Design review of a minibinder against a conserved domain protein from Gammaproteobacteria

Target sequence: MIQLYQPGSATNRPRVDMPTEKLKSLLQELKSELRDAKNADEETRDLMLSLDTQLQAVLNTSSPIDPTIEDTLTELESRFAVDHPIAERCVREILDALNKMGI

Starting binder: PTPAQKAFKKYVLKVIILSARVLRDVKERGSVTKAELELAKKLLFNVREIKRFMEEHPSFRAVISELHIKQLDYIDKELEEIIKANN

In silico complex, binder last:
């Protein structure tokens, strides 16, 4: 009974700007890494546009996250895994940040 | 794609991600730990089973991109070299 009401879980908003600002920063870092990548293929660029659209919707309008975002992130992480370690790390950290937001 | 094809793709992508991470860690350190060697053997087995399965099942091969095929080929070669050098 008492467990149904916990101070930390009420309407008290944690520092929402911390996960949001980290997510925004990671997205910008990822975009920068891809801008510098000479050989990013068209499918990878399409996945990045999809990710950017999905994340911008959350960041700008507080829209619910698209449930396919985890699949998009996994696809991107795998595409970066061998040749793009910085981009791969950014994707992994984005996924971690979304998980902490309850996605 | 069918649910089975989607599950297969997800498995392949995870094998690629884990294999690439092991290869990077080994390359950056310049050495292979005992745990990494055992993991490399398991990963190589999985990579080769994935390739054999795709040869036998074209509909499952079709959901795997050419980029990921090239990555699997690279991983196969690199994992084998680590295992051979550390027998």
């Amino acid at each position: 009974m008492i467990q149904l009401y916990q101070p930390g879980s009420a309407t008290n908003r944690p520092r929402v700007d911390m996960p949001t600002e980290k997510l925004k920063s990671l997205l910008q870092e990822l975009k920068s890494e891809l801008r510098d990548a000479k050989n990013a293929d068209e499918e990878t660029r399409d996945l990045m546009l999809s990710l950017d659209t999905q994340l911008q919707a959350v960041l700008n309008t507080s829209s619910p996250i698209d449930p396919t975002i985890e699949d998009t992130l996994t696809e991107l992480e795998s595409r970066f895994a061998v040749d793009h370690p910085i981009a791969e790390r950014c994707v992994r950290e984005i996924l971690d940040a979304l998980n902490k937001m309850g996605i | 794609p069918t649910p089975a094809q989607k599950a297969f793709k997800k498995y392949v992508l995870k094998v690629i991600i884990l294999s690439a991470r092991v290869l990077r860690d080994v390359k950056e350190r310049g050495s292979v730990t005992k745990a990494e060697l055992e993991l490399a053997k398991k990963l190589l087995f999985n990579v080769r089973e994935i390739k054999r399965f795709m040869e036998e099942h074209p509909s499952f091969r079709a959901v795997i991109s050419e980029l990921h095929i090239k990555q699997l080929d690279y991983i196969d070669k690199e994992l084998e070299e680590i295992i051979k050098a550390n027998n």

All structures and binding outcomes described here came from computation, and none was measured.

Mutant 1. The substitution V15T changed a residue in the binder's first helix that had no steady contact with the target. When it was modeled, the complex was stabilized, and this mutant became the current lead. T15 made no lasting contact either, so the interface did not explain the gain.

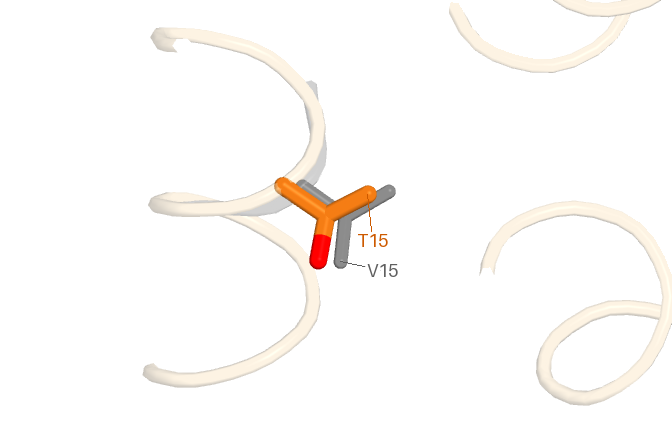
V15T, with no target residue near enough to draw; in the close-ups, old side chains are gray, new ones orange and target residues blue. These views use one predicted model apiece and draw its polar contacts as dashes; the text counts only contacts that most of the models share.

Mutant 2. K9M replaced a first-helix lysine that formed a salt bridge with target E75. This binder was predicted to bind more weakly than the current lead, which was retained. M9 found no stable partner, and binder H68 no longer rested against target S78. Losing the positive charge opposite an acidic residue was the likely cost.

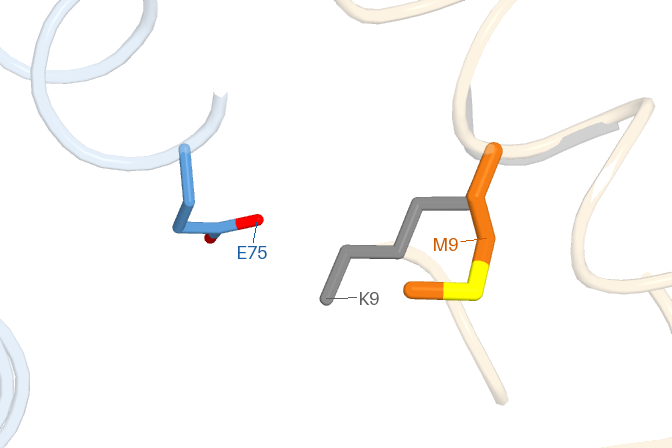
K9M beside target E75.

Mutant 3. I17M altered a first-helix residue that lay against target E77 and S78. Contact with the target was expected to weaken greatly, and the substitution was dropped. M17 reached the same two residues, but binder L13 lost target T74 and E75, and binder R21 lost its salt bridge to target E77. The longer, unbranched side chain probably disturbed the fit of its neighbors.

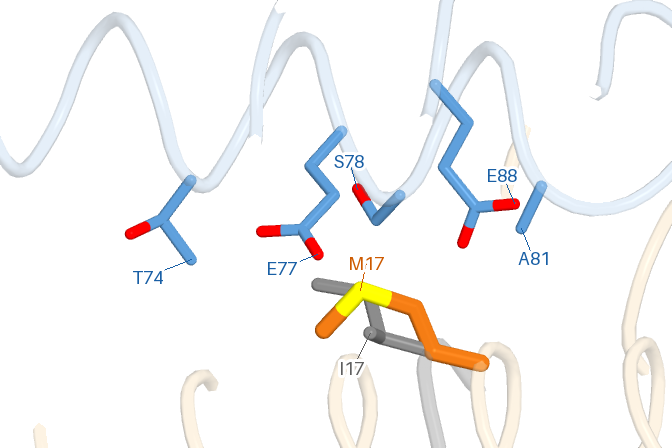
I17M with target T74, E77, S78, A81 and E88.

Mutant 4. L13M was paired with H68Y. In the binder's first helix, L13 had touched target T74, E75 and S78; in its fourth, H68 had leaned on target S78 and hydrogen-bonded to it. When the pair was modeled, the complex was destabilized, so neither was kept. M13 lost target T74, while Y68 preserved the histidine's contacts and added target R79. Binder K10 gained a salt bridge to target D71, but binder Q71 lost its hydrogen bond to the target S78 backbone. The larger ring may have displaced that glutamine, though neither substitution was tested alone.

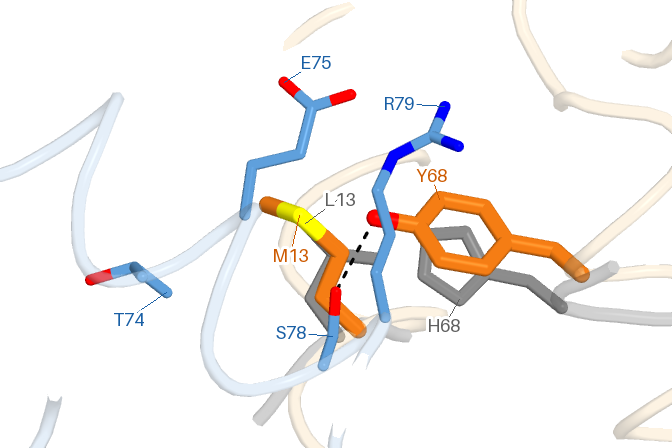
L13M and H68Y with target T74, E75, S78 and R79.

Mutant 5. K10N and L13V changed two first-helix residues: K10 had only grazed target D71, and L13 had covered target T74, E75 and S78. Predicted binding was weaker than that of the current lead, and both were discarded. N10 had no steady partner, and V13 reached only target S78. The salt bridge to target E88 passed from binder R21 to R24, and binder H68 lost its close fit against target S78. The two shorter side chains may have left this end of the interface too sparse.

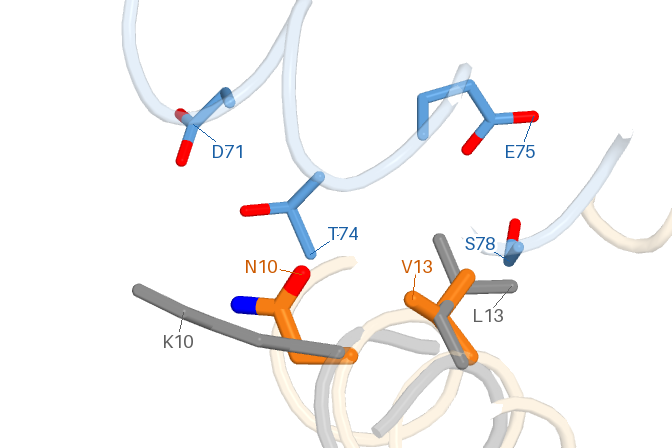
K10N and L13V with target D71, T74, E75 and S78.

Mutant 6. R21K came with Q71D. Binder R21, in the first helix, had bridged to target E77 and E88 while sitting near the like-charged target R92. Binder Q71, in the fourth, had hydrogen-bonded to the backbone of target S78 and R79 and touched V82. The pair was expected to weaken contact and was rejected. K21 held neither bridge, and binder R24 took up target E88 while losing its bond to the V82 backbone. Binder D71 still touched target V82, but made no backbone bonds and lay near the acidic target D83. Either change could have been responsible: lysine spans two carboxylates less readily than arginine, and aspartate lacks glutamine's hydrogen-bond donor.

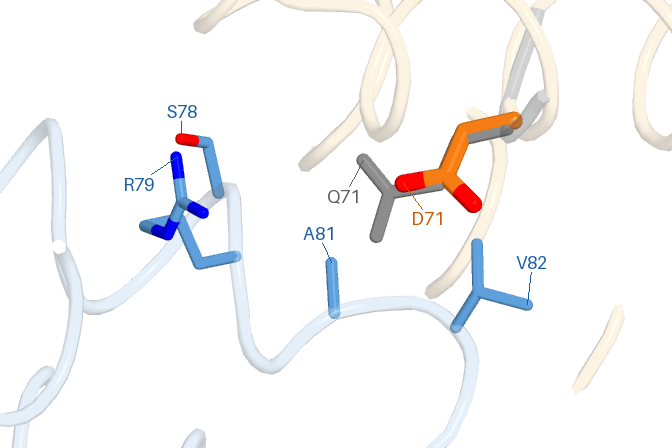
Q71D with target S78, R79, A81 and V82.

Mutant 7. V12T, in the binder's first helix, was combined with R52K, in its second. Neither original residue had a steady target contact. When they were modeled, the complex was essentially unaffected, and the current lead stood. Both new side chains also stayed out of the interface, which probably explained the tolerance.

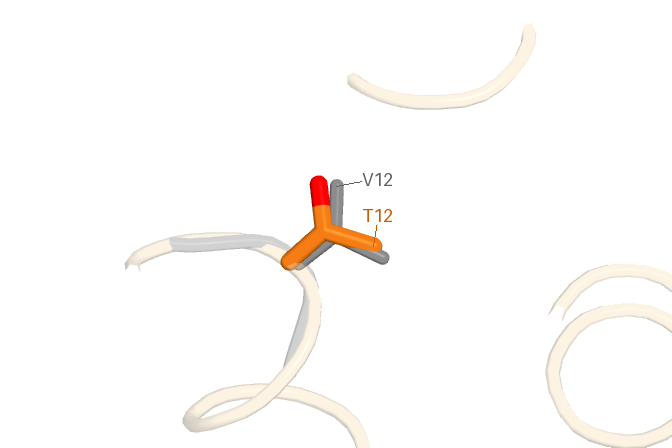
V12T, with no target residue close enough to show.

Mutant 8. K9M returned alongside S65W. Binder K9 had paired with target E75, and S65, in a binder loop, had just brushed target E43 and R79. This mutant was predicted to bind much more weakly than the current lead and was set aside. M9 again lacked a partner. W65 pressed against target E43 and R79, and binder H68 also met that arginine, while binder Q71 lost its bond to the R79 backbone. The drop exceeded that of K9M alone, suggesting that the tryptophan added a penalty.

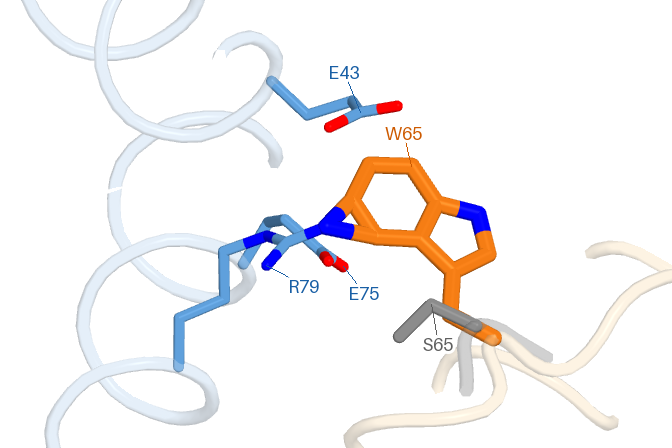
S65W with target E43, E75 and R79.

Mutant 9. K9Q and Q71P replaced the binder's salt-bridge partner for target E75 and the glutamine that touched target V82 and bonded to the S78 and R79 backbone. Contact was expected to weaken sharply, and neither was carried forward. The model could not place this binder reliably, so no new contacts could be assigned. Proline may have distorted the fourth helix, compounding the loss of charge at position 9.

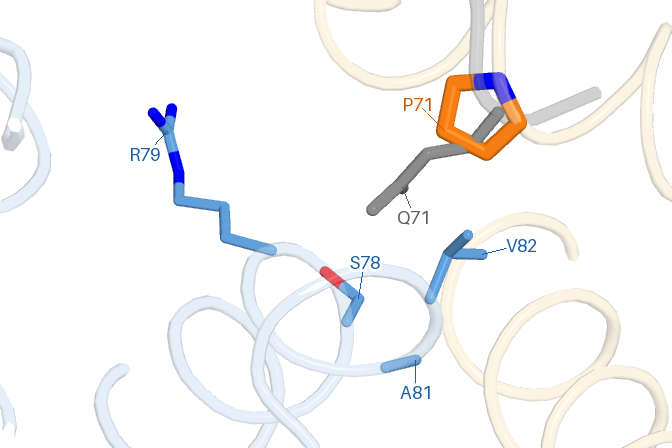
Q71P with target S78, R79, A81 and V82.

Mutant 10. L13K was joined by R21M. Binder L13 had lain across target T74, E75 and S78, and binder R21 had bridged to target E77 and E88. When both were modeled, the complex was destabilized, leaving the current lead in place. K13 gave up target T74 but formed a salt bridge with E75, and M21 touched only target R92. Binder R24 paired with target E88, came near R92 and lost its bond to the V82 backbone. As in mutant 6, removing R21 was a plausible but unisolated cause.

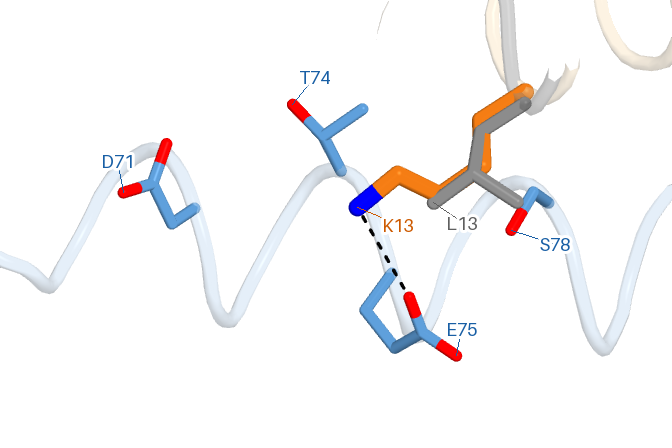
L13K with target D71, T74, E75 and S78.

Mutant 11. I17A was combined with L67E. Binder I17 had sat against target E77 and S78, and L67, in the binder's fourth helix, against target R79. Predicted binding was far weaker than that of the current lead, and the pair was dropped. No trustworthy bound arrangement emerged. The loss of two hydrophobic contacts probably outweighed any attraction between the new glutamate and target R79.

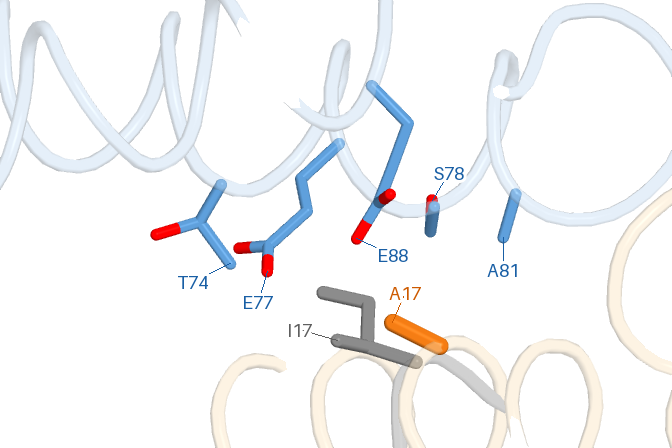
I17A with target T74, E77, S78, A81 and E88.

Mutant 12. R24S shortened a first-helix arginine that hydrogen-bonded to the backbone of target A81 and V82 and rested on P85. Contact was expected to weaken, so the arginine stayed. S24 made no steady contact, and binder H68 lost its packing against target S78. Serine was presumably too short to reach the backbone where the target helix turns into a loop.

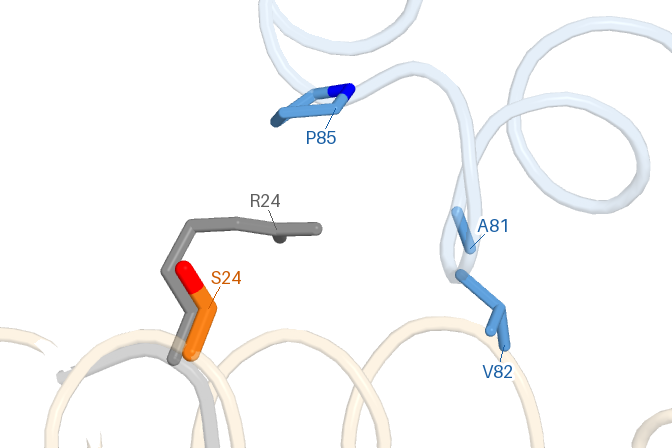
R24S with target A81, V82 and P85.

Mutant 13. S65W was tested alone, at the binder loop position that had skimmed target E43 and R79. When it was modeled, the complex was strongly destabilized, and it was rejected. W65 lay against both target residues, and binder H68 gained target R79. The added contacts did not explain the loss, although a bulky ring may have been poorly accommodated between these charged side chains.

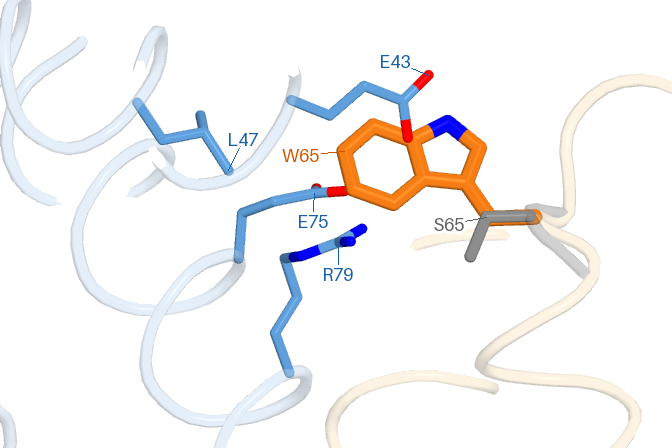
S65W with target E43, L47, E75 and R79.

Mutant 14. I17N put a polar amide where the binder's isoleucine had met target E77 and S78. This binder was predicted to bind far more weakly than the current lead and was not kept. N17 retained both contacts and hydrogen-bonded to target E77 and the T74 and S78 backbone. Binder K10 gained a bridge to target D71, and R24 replaced R21 as the partner of target E88. Binder A20 lost target V82, and binder Q71 lost the R79 backbone. The new bonds probably could not repay the cost of burying a polar group in place of a well-fitted hydrophobic one.

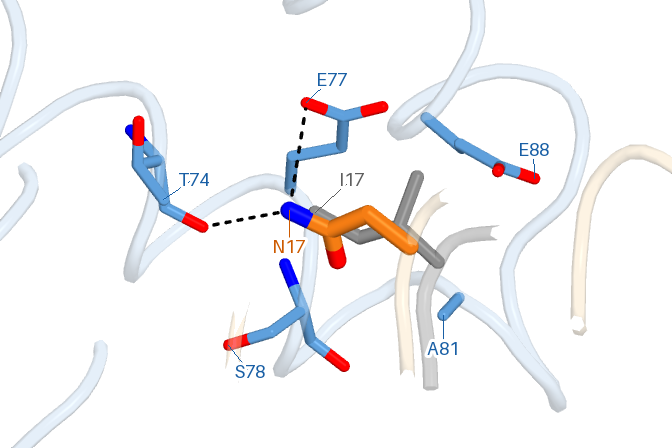
I17N with target T74, E77, S78, A81 and E88.

Mutant 15. L13E was paired with Q71N. Binder L13 had touched target T74, E75 and S78, while binder Q71 had touched target V82 and bonded to the S78 and R79 backbone. Contact was expected to strengthen, and this mutant, which still carried V15T, became the current lead. E13 lay against target S78 and E75 despite sharing the latter's charge. N71 kept target V82 and the S78 backbone bond. Binder A20 lost target V82, but binder K10 bridged to target D71, K14 met T74 and I16 met S78. A small reseating of the first helix may have recruited these neighbors, though neither substitution could be credited alone.

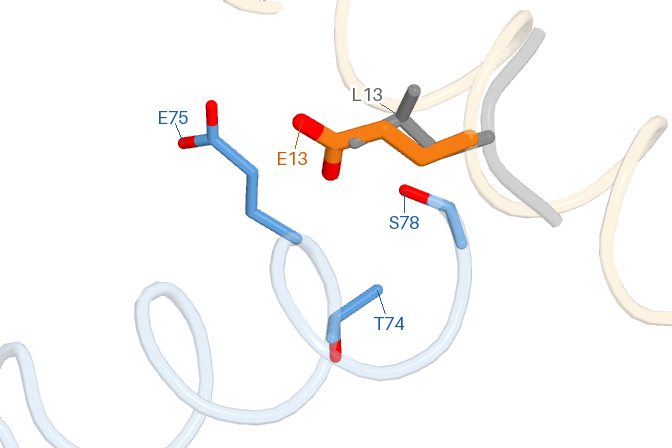
L13E with target T74, E75 and S78.

Mutant 16. I17V trimmed one carbon from the binder side chain resting on target E77 and S78. When it was modeled, the complex was destabilized relative to the current lead, and isoleucine was retained. V17 kept both contacts and binder R24 gained a bridge to target E88, but binder K14 lost target T74. Valine probably preserved the branched shape while underfilling the site.

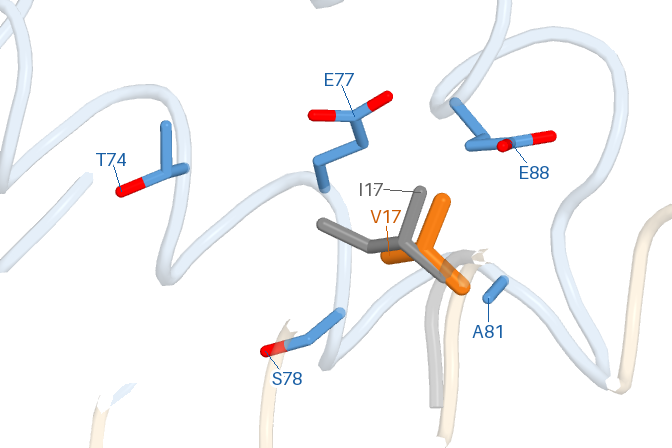
I17V with target T74, E77, S78, A81 and E88.

The best design overall was mutant 15, carrying L13E, V15T and Q71N. Its interface was modeled with confidence, and it was predicted to bind far better than the starting binder.

Final binder: PTPAQKAFKKYVEKTIILSARVLRDVKERGSVTKAELELAKKLLFNVREIKRFMEEHPSFRAVISELHIKNLDYIDKELEEIIKANN

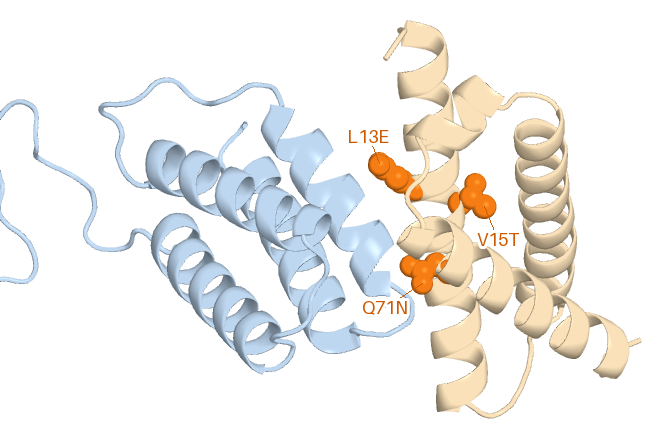
The whole final complex, with the target pale blue, the binder pale orange and side chains that differ from the start as orange spheres.

The predictions favored a binder whose first and fourth helices gripped the target from D71 to E88. Isoleucine at binder position 17, against target E77 and S78, was preferred to longer, smaller or polar side chains. Around it, the target called for long, positive binder residues: K9 for E75, R21 for E77 and E88, and R24 for the A81 and V82 backbone. Binder K10 added a bridge to target D71. Position 13 did not have to be hydrophobic, although glutamate was seen there only together with N71.

On the fourth helix, the favored design had a neutral amide at position 71 bonding to the target S78 backbone, L67 against target R79, and H68 against S78 and R79. Binder Y74 and I75 covered target V82, and binder K70 paired with target D83. The predictions argued against tryptophan at binder position 65 and against removing K9 or R24. Less certainly, since these came only in pairs, they disfavored replacing R21 or L67 and placing aspartate or proline at position 71. Extra contacts alone were a poor guide to predicted binding.